# Substitutions in a minibinder against a bacterial winged helix protein

The target was a bacterial winged helix DNA-binding domain-containing protein.

Target sequence: MGLADLGRIDEVIHGRMRLGIMVYLSDADTADFTELKTVLEATQGNLSVHLKKLEEAGFVAIDKSFKDNKPLTRVSITPEGRKAFGAYLDAIGSLIGGKD

Starting binder: SRKELLKALRDFRDMMPILKEINKIMQARRRELAKHDTGAEKKDKIENRKIVDRVMKLLDRIDKFLKKVEAEEAAEKNQ

Structure prediction before any mutation:
Amino acid sequence: MGLADLGRIDEVIHGRMRLGIMVYLSDADTADFTELKTVLEATQGNLSVHLKKLEEAGFVAIDKSFKDNKPLTRVSITPEGRKAFGAYLDAIGSLIGGKD
Amino acid sequence: SRKELLKALRDFRDMMPILKEINKIMQARRRELAKHDTGAEKKDKIENRKIVDRVMKLLDRIDKFLKKVEAEEAAEKNQ
Repeated sequence: MGLADLGRIDEVIHGRMRLGIMVYLSDADTADFTELKTVLEATQGNLSVHLKKLEEAGFVAIDKSFKDNKPLTRVSITPEGRKAFGAYLDAIGSLIGGKD
Repeated sequence: SRKELLKALRDFRDMMPILKEINKIMQARRRELAKHDTGAEKKDKIENRKIVDRVMKLLDRIDKFLKKVEAEEAAEKNQ
């Protein structure tokens, strides 16, 4: 119960910015960078760092392209990301126990 | 340790304002998309919404739990 589950909390997801990204993408599936920046009230540099961390863990895929001669970055949650997010929520919920 | 456990819960609770705002944006987005969705697309989006609902319920449970802990700490301080 409780304490054993601390080790199950995914530290890549257990950050304020990265948790927000995972929550939003779990619903939206795909979003562009500007959309995420606005929703999370983030700076461009800070959001970029956190998206890279999620990509390195395999939880999001980042696609960089151009639209109307302007950079377009689109971010998608991966199947691995959806699985890891579910496990993260399980781990957090287990900390408060409740059913004993 | 208990200290680490409470820190993890407090970190999650501290996301409450932005998580509530994200939920509002998602619900507005879902209403707009529902005007044009096919049946197959609606099924997928219903499943995605279940995850967000789970997050909001968990947030509520954690908030109530931490308020109880904080009340107990305040009562001990008054002794």

All structures and outcomes described here are computed predictions, unverified by measurement.

## Contacts around target Y24 and D27

Trial 1 made R30K/N48H. Binder R30 had formed a salt bridge with target D27, while binder N48 hydrogen-bonded to target R82 and the backbone of S26 and D27. By the model's account, the pair was neutral for binding, and the start remained the running best. K30 made no steady contact, H48 rested against target R82, and binder R54 gained a hydrogen bond to the target G86 backbone. The original polar links were perhaps worth little in competition with water.

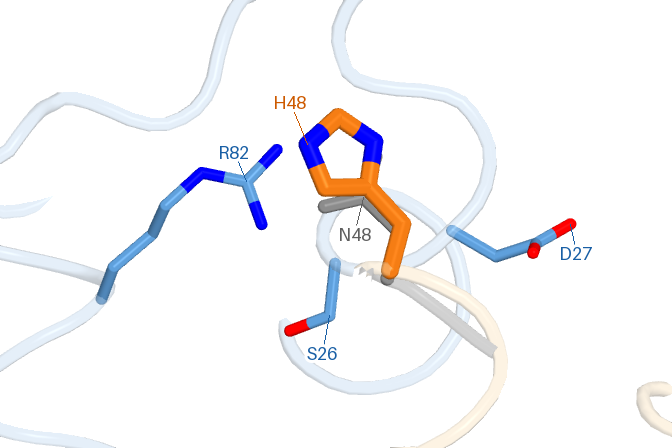
N48H beside target S26, D27 and R82, with the old side chain gray, the new one orange and target residues blue. Only one of the repeated predictions is pictured each time, with dashes for its possible hydrogen bonds; the description keeps to bonds found in a majority of the models.

Trial 2, I25V, shortened a residue of the binder's first helix that lay against target V39. It appeared to leave predicted affinity where it was and was not kept. V25 only grazed target Y24 and V39, suggesting that this packing contributed little.

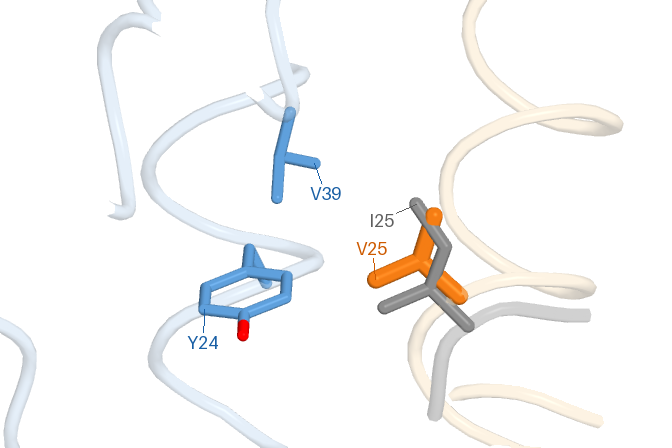
I25V with target Y24 and V39.

Trial 3 made I18F/M26L in the same helix, where I18 had touched target L40 and M26 had touched target V23, Y24 and D27. The variant's predicted affinity increased, and it became the running best. F18 spanned target R16, G20 and L40, while L26 retained target Y24 and D27. The ring plausibly filled the space over the glycine, which has no side chain, although neither substitution was tested alone.

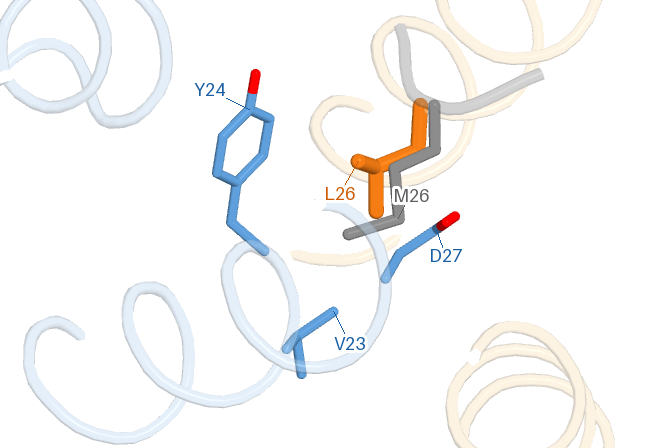
M26L with target V23, Y24 and D27.

## The target's loops and the helix bearing L89

Trial 4 combined M15Y/N48M. Binder M15 had lain against target G15, R16 and L19, and N48, in the running best, only brushed target S26, D27 and R82. With both present, the binder's modelled hold stayed the same, and neither was kept. Y15 covered the same residues, M48 remained marginal, and binder D11 gained a hydrogen bond to target H14. The ring apparently offered no more useful packing than methionine.

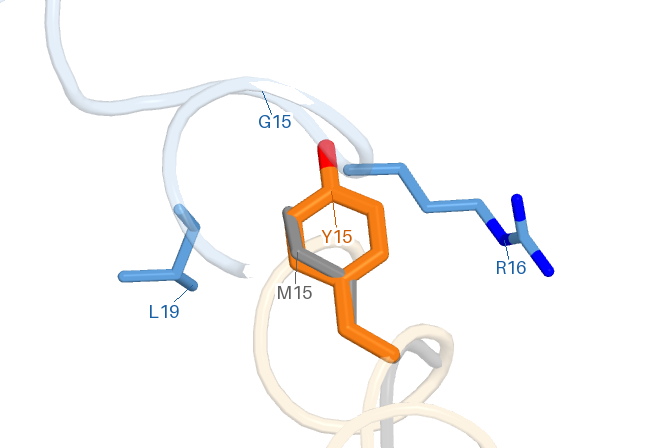
M15Y with target G15, R16 and L19.

Trial 5 made D44R/I62T in the binder's second helix. D44 had no steady target contact, and I62 only skimmed target I92 and I96. The model judged the pair a gain for binding, and both were carried forward. R44 formed a salt bridge with target D29, while T62 stayed peripheral. Binder R29 also bridged to target E35, and binder R30 and N48 gained contacts with target D27, though binder R61 left target I96. Reversing a negative charge near an acidic loop may have helped, but the two effects were not separated.

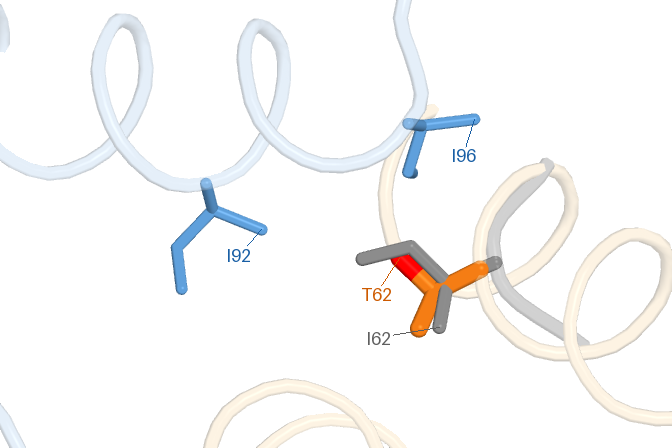
I62T with target I92 and I96.

Trial 6 tested A8V/I51L. Binder A8 had scarcely reached target L6, I9, H14 and L95, and I51 had rested on target F85 and L89. Predicted affinity seemed unchanged, and the running best stood. V8 met target I9 and L95, and L51 shifted to target S26, R82 and F85. Among other changes, binder R44 lost its salt bridge and N48 its backbone hydrogen bond, so gains and losses may have cancelled.

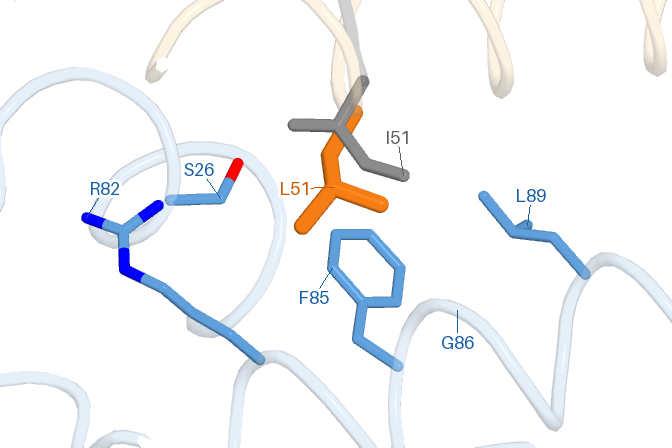
I51L with target S26, R82, F85, G86 and L89.

Trial 7, A8S/R54W, replaced the same alanine along with an arginine that lay on target L89 and paired with target D90. The variant's computed affinity was maintained, and it was not adopted. S8 made only faint contact, W54 lay across target G86, L89 and D90, and binder I51 lost target L89. Ring packing perhaps compensated for the salt bridge.

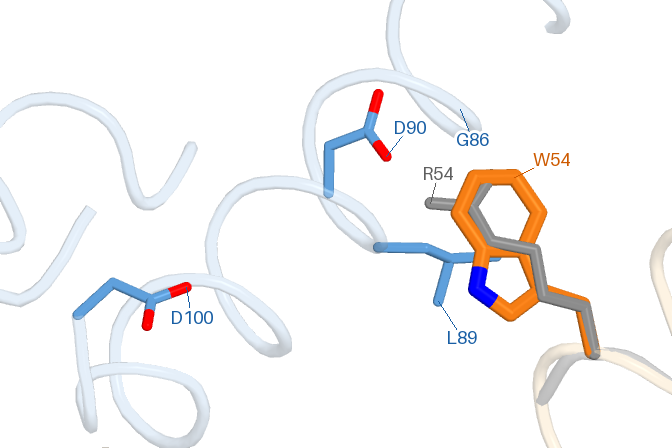
R54W with target G86, L89, D90 and D100.

Trial 8 made D11Q/N48Q. Binder D11 had grazed target H14, while N48 touched target S26 and hydrogen-bonded to target D29, R82 and the D27 backbone. With the two glutamines, the predicted grip held steady, and the running best was retained. Q11 hydrogen-bonded to target H14, and Q48 kept only the bond to target D29, possibly an even trade.

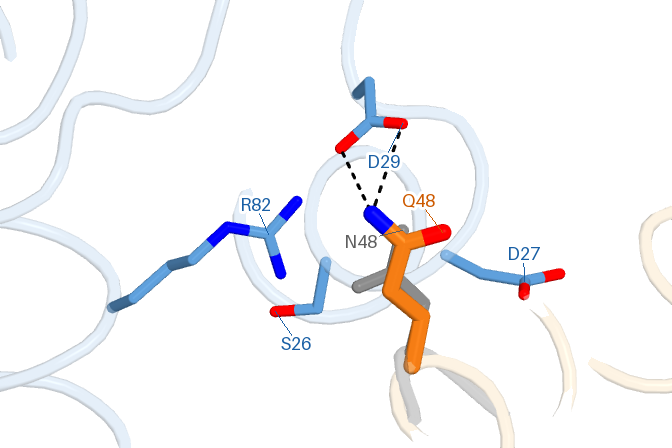
N48Q with target S26, D27, D29 and R82.

## The edge near target H14 and L95

Trial 9, L9V, trimmed a binder side chain seated on target L95 and I96. In the model this made no difference to binding, and it was set aside. V9 kept both partners, binder L5 gained target L6, and binder R61 and T62 gained target I96. Small adjustments probably accommodated the shorter residue.

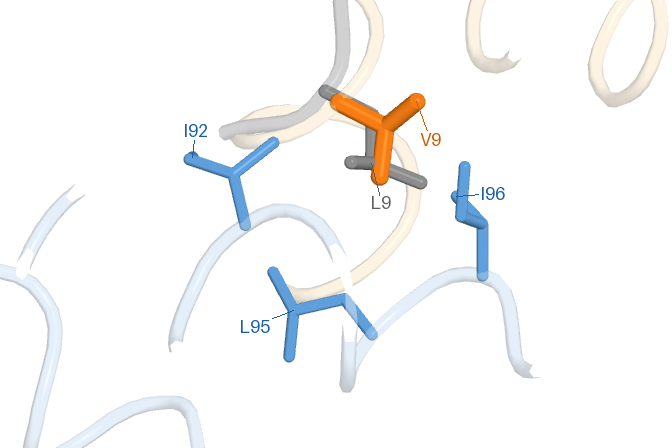
L9V with target I92, L95 and I96.

Trial 10, D11L, removed a binder charge just within reach of target H14. It apparently left predicted affinity as before and was not carried forward. L11 settled against that histidine, and binder R61 regained target I96. The site may be too exposed for added packing to matter.

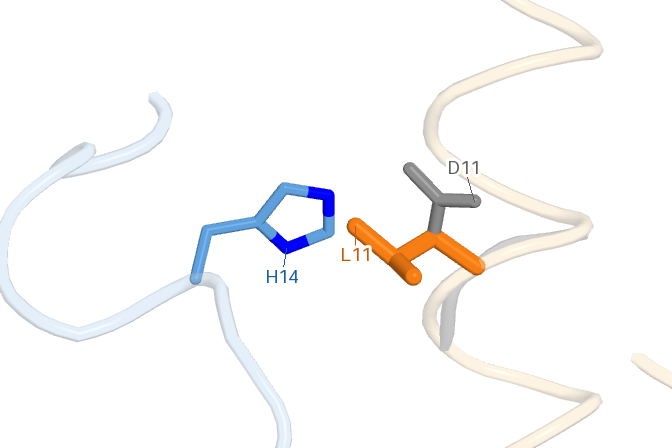
D11L with target H14.

Trial 11 tested L5R/R29V. Binder L5 had contacted target M1 and L95, while R29 touched target A28 and paired with target E35. Predicted affinity was maintained, and the running best stood. R5 lay along target L3 and L95 and hydrogen-bonded to the latter's backbone, whereas V29 merely brushed target Y24. Binder R30 and N48 also lost contacts. Arginine's long aliphatic stem may have stood in for leucine.

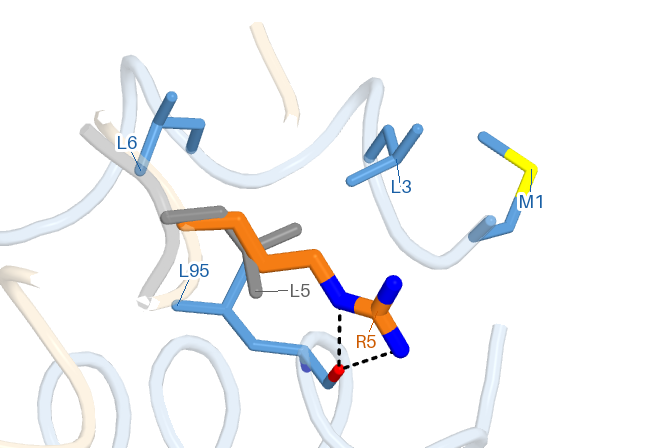
L5R with target M1, L3, L6 and L95.

Trial 12, A8L/R29Q, enlarged the lightly engaged binder A8 and again replaced the partner of target A28 and E35. With both in place, the modelled hold neither tightened nor loosened, and neither was kept. L8 reached target I9 and H14, and Q29 hydrogen-bonded to target Y24. As in trial 11, the bridge to target E35 appeared replaceable.

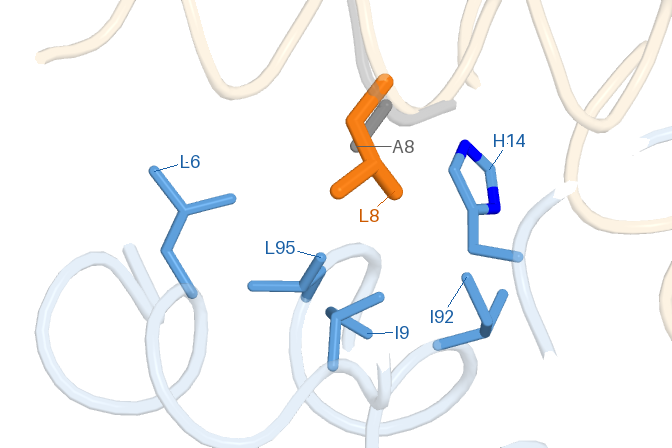
A8L with target L6, I9, H14, I92 and L95.

## The hydrophobic centre and its charged rim

Trial 13 made L19Y/L58Q. Binder L19 had nestled against target L19 and V23, and binder L58 against target L89 and I92. By the model's reckoning, the pair was a loss for binding, and it was dropped. Y19 hydrogen-bonded to the backbone of target G15 and R16 and touched target L19 and G20, while Q58 kept only target I92. Binder M15, F18 and V52 lost target L19, G20 and V23, respectively. Added bulk and polarity probably disturbed the nonpolar centre, though either substitution could have been responsible.

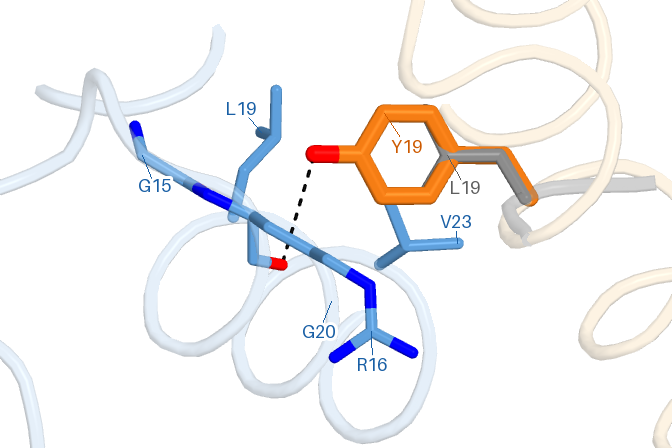
Binder L19Y with target G15, R16, L19, G20 and V23.

Trial 14, K45R, changed a residue of the binder's second helix that had no steady target contact. It appeared to leave predicted affinity higher, and the variant became the running best. R45 only grazed target D27, so the contacts did not explain the result.

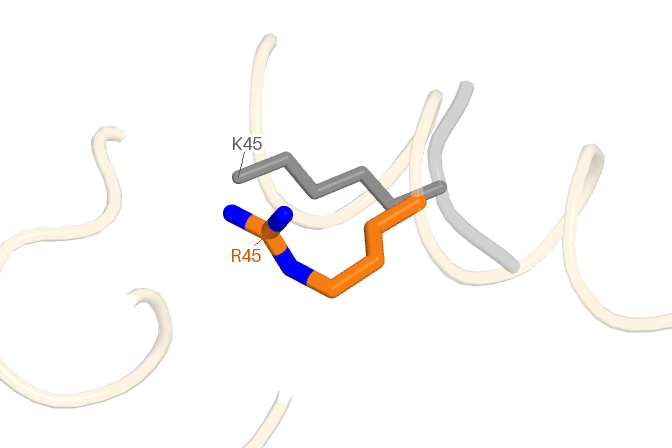
K45R, with no target residue close enough to be drawn.

Trial 15, F18Y, added a hydroxyl to the binder ring covering target R16, G20 and L40. Computed affinity was maintained, and phenylalanine stayed. Y18 still touched target R16 and L40 and hydrogen-bonded to the latter's backbone, but lost target G20. The new bond may simply have offset the lost packing.

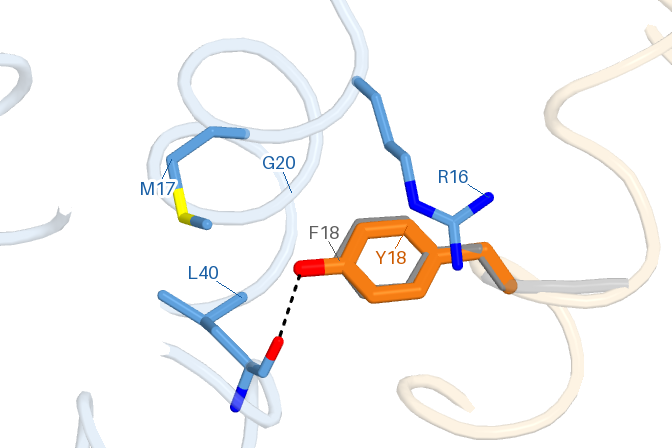
F18Y with target R16, M17, G20 and L40.

Trial 16 made R44K/R54K. Binder R44 had paired with target D29, and R54 had engaged target L89 and D90. With the lysines present, the predicted hold was unaltered, and the running best stood. K54 preserved both the packing and the salt bridge. K44 hardly reached target D29, and binder N48 lost its bond to that residue, suggesting that nearby positive charge could suffice without a direct bridge.

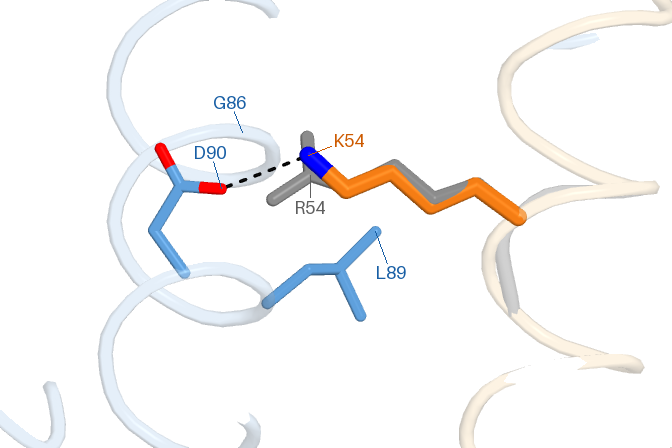
R54K with target G86, L89 and D90.

## The whole interface

The best design carried I18F/M26L/D44R/K45R/I62T. It was predicted to bind far better than the start, with a confidently modelled interface.

Final binder: SRKELLKALRDFRDMMPFLKEINKILQARRRELAKHDTGAEKKRRIENRKIVDRVMKLLDRTDKFLKKVEAEEAAEKNQ

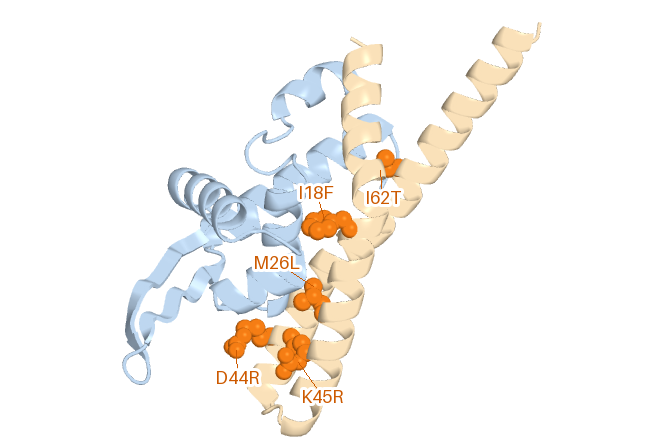
The final complex, with the target pale blue, the binder pale orange and side chains that differ from the start as orange spheres.

The predictions favored a broad hydrophobic face built from both binder helices. Binder M15, F18, L19, I22 and L26 covered the target helix running from R16 to D27 and the nearby V39 and L40. Binder L5, L9, F12, I51, V55, L58 and F65 covered the target helix from F85 to I96. Several of these were never varied, so their importance rests on contacts alone. Binder position 18 suited either phenylalanine or tyrosine, and positions 9 and 25 accepted valine.

At the rim, the predictions favored positive binder residues near target D27 and D29, with arginine or lysine at 44 and arginine at 45. Binder positions 8, 11, 29, 48 and 54 tolerated varied side chains, and new contacts there brought no clear benefit. The change to avoid was the joint replacement of binder L19 and L58 with bulkier or more polar residues, which lowered predicted affinity despite new hydrogen bonds.